Nanobody variants against a Mu transposase domain-containing protein

The target was a Mu transposase domain-containing protein from Bacillaceae, possibly a single domain of it.

Target sequence: MGTVKPLFPTSRWESREVSKDCFISYLGNKYSVPFRFASQRVKIRVTLEQELEIYDELECIAQHPLISEKAKMSMKAEHFEGIHSAKKRAEAKES

Starting nanobody, numbered sequentially along the chain: QVQLQESGGGLVQAGGSLRLSCKASGIIFSNYATTWYRQAPGKERELVALITSAGPTVTVDSVKGRFTISRDNVQNTVYLEMNNLKPEDTAVYYCNAFNFDTREGYWGQGTQVTVSS

Modelled complex:
Amino acid sequence: MGTVKPLFPTSRWESREVSKDCFISYLGNKYSVPFRFASQRVKIRVTLEQELEIYDELECIAQHPLISEKAKMSMKAEHFEGIHSAKKRAEAKES
Amino acid sequence: QVQLQESGGGLVQAGGSLRLSCKASGIIFSNYATTWYRQAPGKERELVALITSAGPTVTVDSVKGRFTISRDNVQNTVYLEMNNLKPEDTAVYYCNAFNFDTREGYWGQGTQVTVSS
């Protein structure tokens, strides 16, 4: 049994491409996503609570307070954790 | 052949400052996300600060306002400026370069930072 949250009728879903630096753009601002989603497409919506939610399929992969300004960025350190695990085999050598 | 070499560690009293450097050969840092990690004895290696390929940076809450990551593309070097150091900052600090798209990554050997009270 999954814990996937249902989609609500009042939400507007949009598609965004995640940059190579792990950001999506929305209304003139950038928002980080977990690094494993770099260069992939994701879905986004703004909730009634003014949160930007980012989804892969039915899984919410990131959540940010919506930025009201322009040219700002919301970047969460947890989106960049786990890098040491993702490439352990590739870093087996020493110079 | 890719090498990342950390330097600038040492012994410092609480409240002091250090500047760590990570110099790369075999890669161009501006093509990678570069991260400083640290590992205290008996603990897991933890993320401290990251600078993305495009330049935006993030630091973890425990060092926010005290540590600053930066990059010098001419010297192909990434820095960690550490101010107001505390005994709990004592750890081996590691530089990592990672390309999120290709999943290609490299680690340095680490540099010891010891903060005495």

All structures and outcomes were computed rather than measured, with binding predicted from a model's score for the interface.

The first variant changed the nanobody's Leu50 to Tyr in CDR2 and Asp101 to Ser in CDR3, and was inferior by the score. Leu50 had rested against target Phe80. Tyrosine also reached Phe23, Met75 and the Asp21 backbone, but the pose shifted. Ser101 kept a hydrogen bond to target Ser39 while losing contact with Lys20, whose positive charge may have suited aspartate. The starting design remained the template.

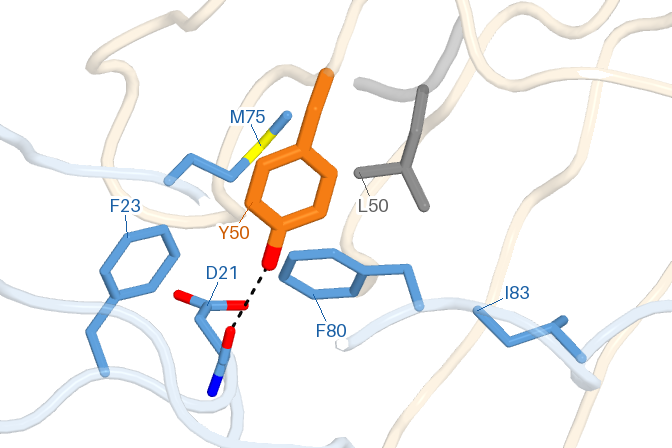
Leu50 to Tyr, with the old side chain gray, the new one orange, and target Asp21, Phe23, Met75, Phe80 and Ile83 blue. Throughout, dashed lines are the polar contacts of just the one model drawn; a bond that most other predictions lack is treated as absent in the text.

Ser53 to His in CDR2, together with Phe98 to Ile in CDR3, was predicted to bind more tightly. Histidine kept serine's backbone hydrogen bond to target Asp21, added another bond to it, and lay against Lys20 and Asp21. Phe98 had touched target Phe35, Ile83 and Lys87, whereas isoleucine touched only Ile83. The pose moved, and the nanobody's framework Tyr37 bonded to the target backbone at Phe80. Neither substitution could be credited alone, and both entered the template.

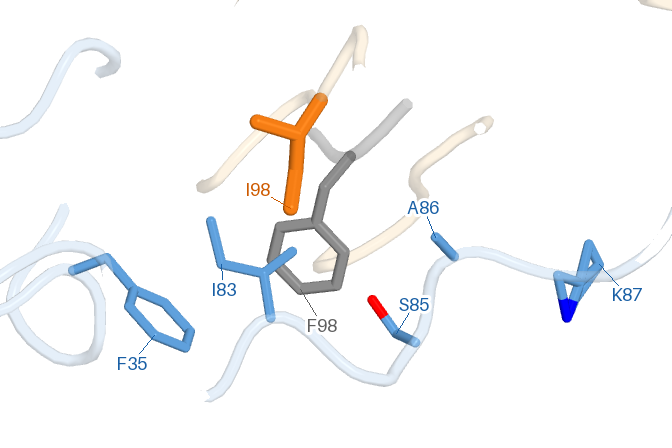
Phe98 to Ile, with target Phe35, Ile83 and Lys87.

With Leu50 to Phe and Thr59 to Ala, both in CDR2, predicted binding was far weaker. Leu50 now lay against target Phe23, Met75 and Phe80, and phenylalanine kept only the latter two. Alanine gave up threonine's marginal contact with Met75. The pose shifted and the nanobody's His53 lost its backbone bond to Asp21, perhaps because the ring at 50 needed more room.

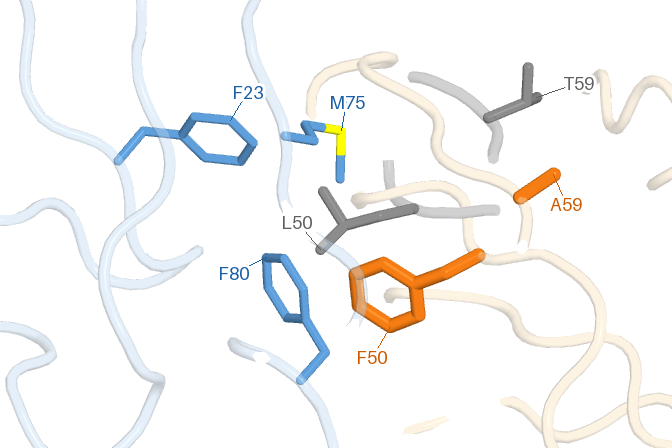
Leu50 to Phe and Thr59 to Ala, with target Phe23, Met75 and Phe80.

Glu104 to Gly in CDR3 left the score about level, and the template was unchanged. Neither residue made lasting contact with the target. The nanobody's framework gained contacts with target Ile83 and His84, while its Leu47 and Leu50 lost Met75, possibly an even trade.

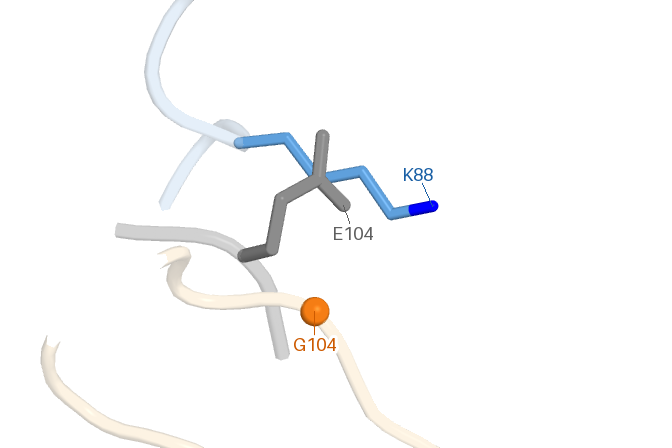
Glu104 to Gly, with target Lys88.

A variant carrying Val58 to Phe in CDR2 and Tyr106 to Ser in CDR3 was inferior by the score. Phenylalanine touched target Met75 just as valine had, so its bulk bought no new partner, and the nanobody's Leu47 lost contact with Phe80. Position 106 had no stable target contact either way, though an indirect effect remained possible.

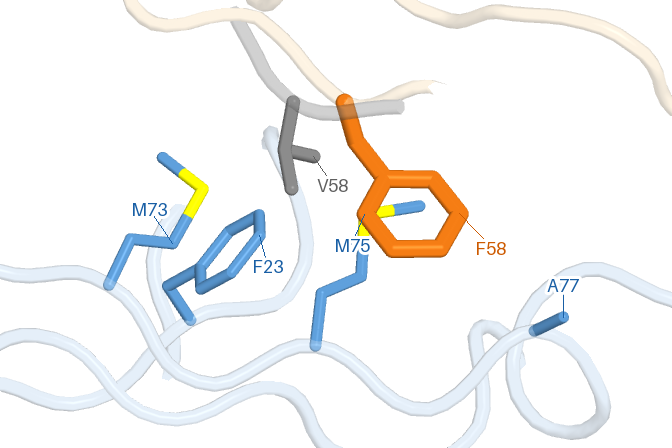
Val58 to Phe, with target Phe23, Met73, Met75 and Ala77.

Thr52 to His in CDR2 plus Phe100 to Asn in CDR3 was predicted to bind far more weakly. Threonine had touched target Asp21 and Phe23, while histidine bonded to Asp21 and met Phe23, Met73 and Met75. Phe100 had sat among target Asp21, Cys22, Phe35, Phe80 and Ile83, but asparagine only grazed Lys20 and Asp21, and the pose moved. Leaving that largely hydrophobic pocket unfilled was a likely cost, although the two substitutions were not separated.

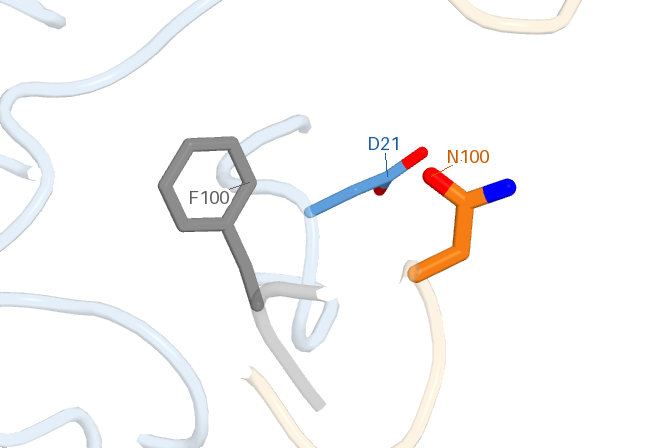
Phe100 to Asn near target Asp21, with the old binder overlaid on the new pose.

Leu50 to Val on its own was superior by the score and became part of the template. Valine gave up target Phe23 but still met Met75 and Phe80. The nanobody's Tyr37 gained hydrogen bonds to the target backbone at Gly82 and Ile83, along with contact with His84. The shorter hydrophobic side chain may have let the framework settle closer to this stretch.

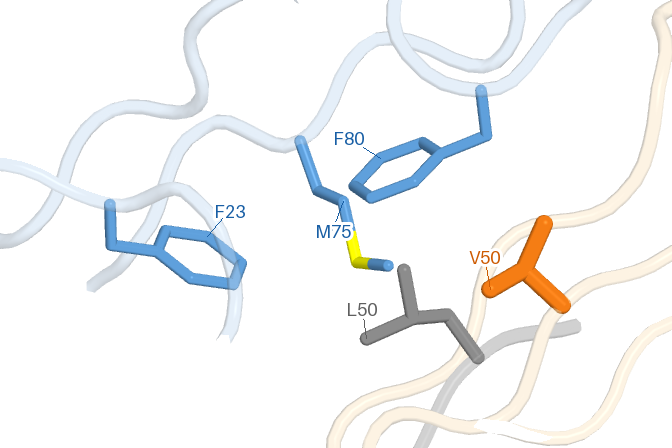
Leu50 to Val, with target Phe23, Met75 and Phe80.

Changing Ile28 to Thr in CDR1 weakened predicted binding. Neither side chain engaged the target, and the contacts did not explain the result.

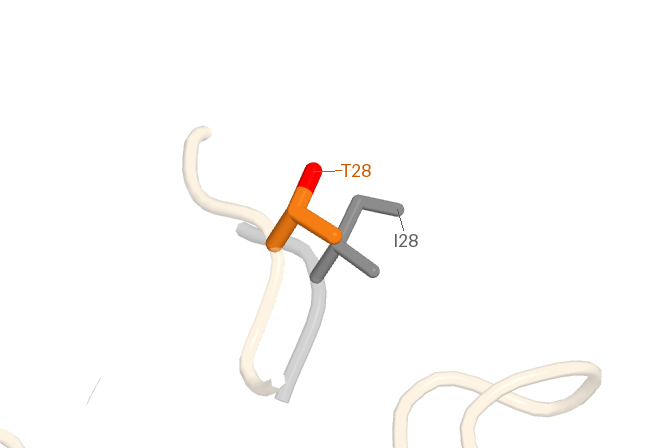
Ile28 to Thr, with no target residue close enough to draw.

Phe100 to Leu in CDR3 was far inferior by the score. Leucine kept target Cys22, Phe80 and Ile83 and touched Asp21, but no longer reached Phe35. The nanobody's Tyr37 also lost its bonds to the target backbone. Hydrophobicity alone seemed insufficient here, and the pocket probably favored the breadth of an aromatic ring.

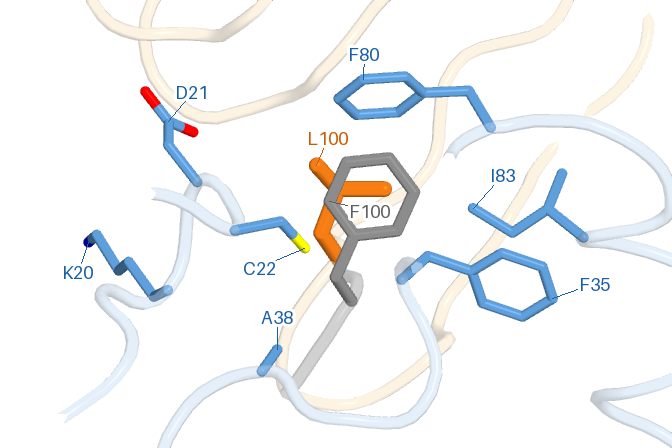
Phe100 to Leu, with target Asp21, Cys22, Phe35, Phe80 and Ile83.

Predicted binding was also much weaker after Val58 to Tyr in CDR2. Valine had covered target Met75 and Ala77, whereas tyrosine met only Met75, and the nanobody's Tyr37 lost its bonds to the Gly82 and Ile83 backbone. Together with the earlier phenylalanine, this suggested that a ring fitted the site poorly.

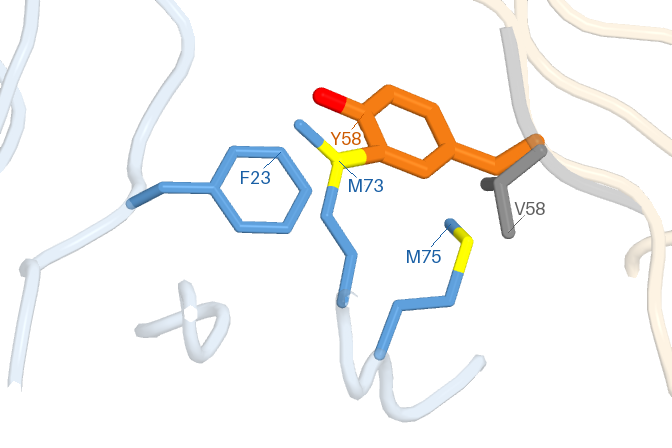
Val58 to Tyr near target Phe23, Met73 and Met75, with the old binder overlaid on the new pose.

Glu104 to Gly, now on the template containing Val50, was predicted to bind more tightly and was carried forward. Position 104 still made no stable contact, but the nanobody's Phe100 regained target Asp21, and its Asp101 settled against Ala38 and Ser39. Glycine's flexibility may have helped CDR3 seat itself. Since the same substitution had been neutral with Leu50, any benefit appeared to depend on the rest of the interface.

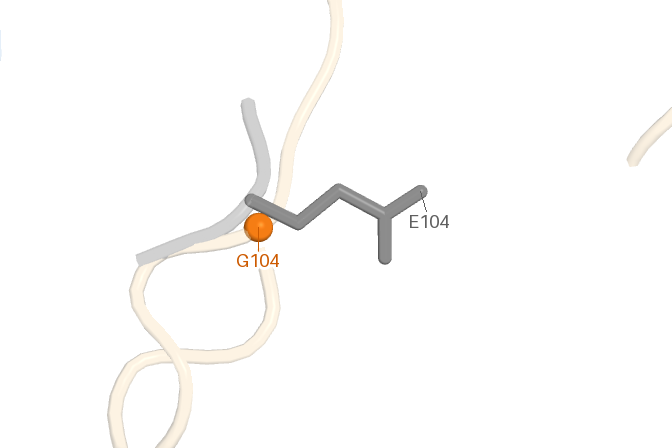
Glu104 to Gly, with no target residue within drawing range.

Ile28 to Thr, repeated on this template, scored about the same and was not kept. This CDR1 position again stayed clear of the target, and the contacts gave no reason for its differing outcomes.

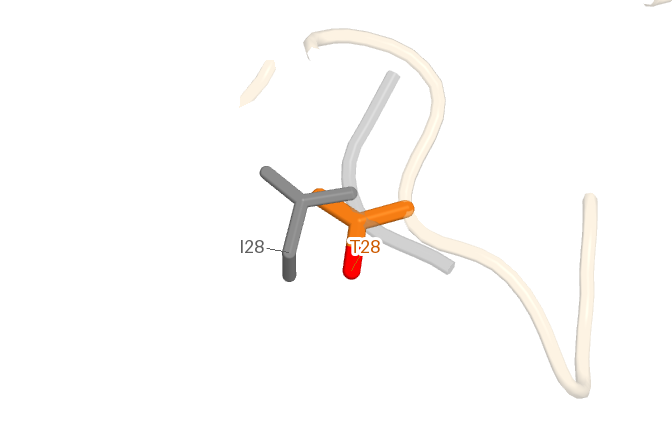
Ile28 to Thr, with no target residue near enough to show.

Val50 to Phe combined with Pro56 to Arg, both in CDR2, was far inferior by the score. Valine had lain against target Met75 and Phe80, and proline against Met73. The variant had no reliably predicted pose, so its contacts could not be read. Crowding at 50 or a long, charged side chain beside the methionine could each have contributed.

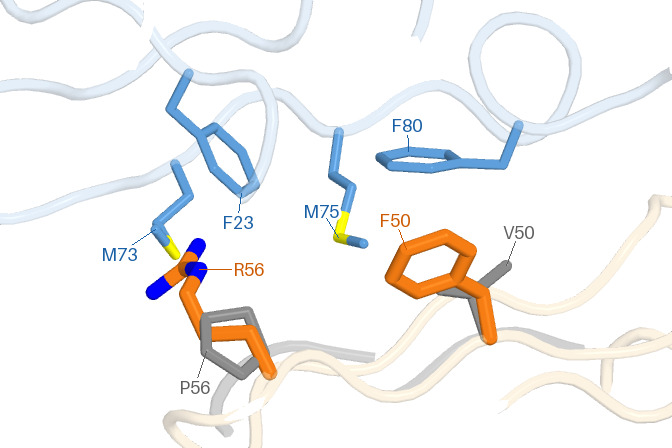
Val50 to Phe and Pro56 to Arg, overlaid on the earlier design's pose, with target Phe23, Met73, Met75 and Phe80.

After Thr52 to Ile in CDR2, the nanobody was predicted to bind much more weakly. Isoleucine kept threonine's contact with target Asp21 and added Phe23, but the nanobody's Asp101 no longer rested on Ala38 and Ser39. A small polar side chain probably suited the space beside the aspartate better than a larger hydrophobic one.

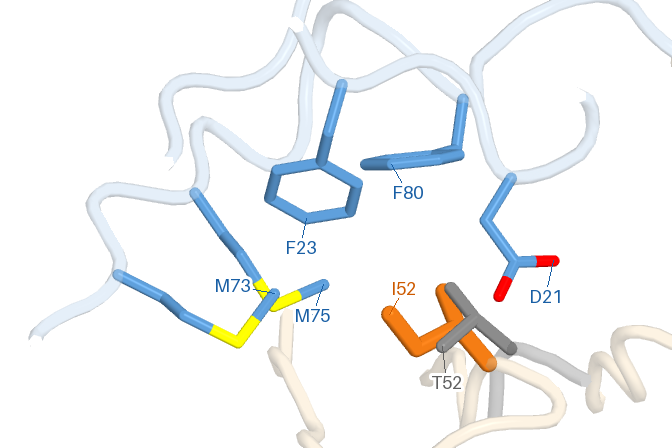
Thr52 to Ile, with target Asp21, Phe23, Met73, Met75 and Phe80.

Pro56 to Thr in CDR2 was far inferior by the score. Threonine retained target Met73 and added Phe23, yet the nanobody's Tyr37 and Arg45 lost hydrogen bonds to Gly82 and His84, respectively. Proline's rigid ring may have held CDR2 in a shape that supported those distant contacts.

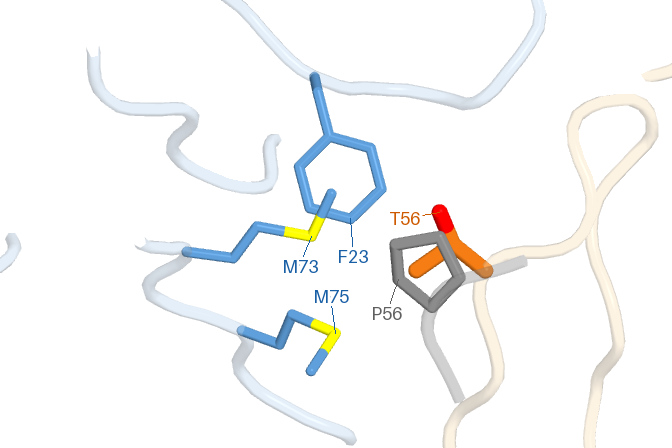
Pro56 to Thr, with target Phe23, Met73 and Met75.

Val50 to Ile in CDR2 with Asp101 to Tyr in CDR3 gave far weaker predicted binding. Isoleucine kept target Phe80 but lost Met75. Tyrosine lay against target Ala38, Ser39 and Arg89 without aspartate's hydrogen bond to Ser39, and the nanobody's Tyr37 lost its bonds to the target backbone. Added bulk at either position could have been responsible.

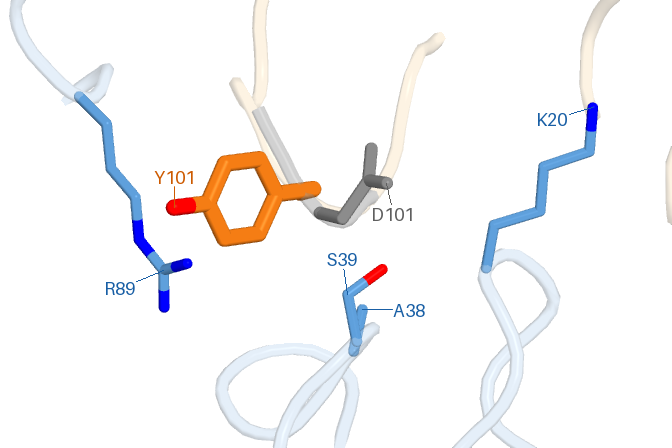
Asp101 to Tyr, with target Lys20, Ala38, Ser39 and Arg89.

The best design overall carried Leu50 to Val, Ser53 to His, Phe98 to Ile and Glu104 to Gly. It was far superior to the start by the score, and its interface was predicted with confidence.

Final nanobody: QVQLQESGGGLVQAGGSLRLSCKASGIIFSNYATTWYRQAPGKERELVAVITHAGPTVTVDSVKGRFTISRDNVQNTVYLEMNNLKPEDTAVYYCNAINFDTRGGYWGQGTQVTVSS

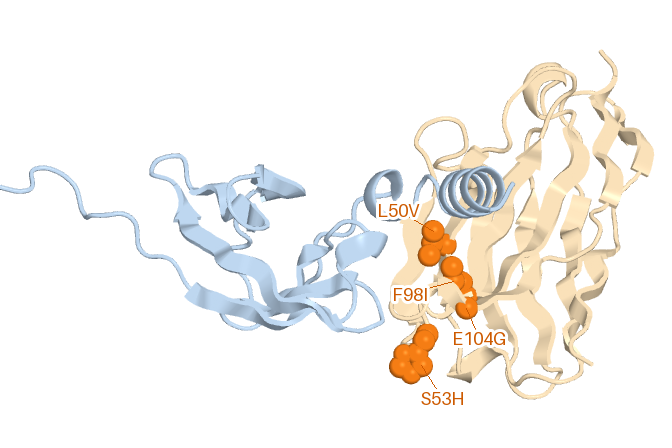
The final complex, with the target pale blue, the nanobody pale orange and the side chains that differ from the start as orange spheres.

The predictions favored an aromatic Phe100 in the target pocket formed by Cys22, Phe35, Phe80 and Ile83, with compact valines at 50 and 58 against the target surface of Met75, Ala77 and Phe80. They also favored a small polar Thr52 beside target Asp21 and a rigid Pro56 at Met73. His53, bonding to Asp21, and Ile98, touching Ile83, were supported only as a pair. In CDR3, Asp101 bonded to target Ser39 and Arg103 to the Arg36 backbone, while Gly104 helped once Val50 was present. The nanobody's framework carried much of the remaining interface, through Tyr37, Arg45, Leu47 and Trp107 along target Phe80 to His84.

The predictions argued against rings at 50 or 58, larger side chains at 52, and replacing Pro56 or Phe100. Extra contact with target Phe23 did not accompany any improvement through a substituted side chain, and several of the largest setbacks coincided with the loss of Tyr37's hydrogen bonds to the target backbone.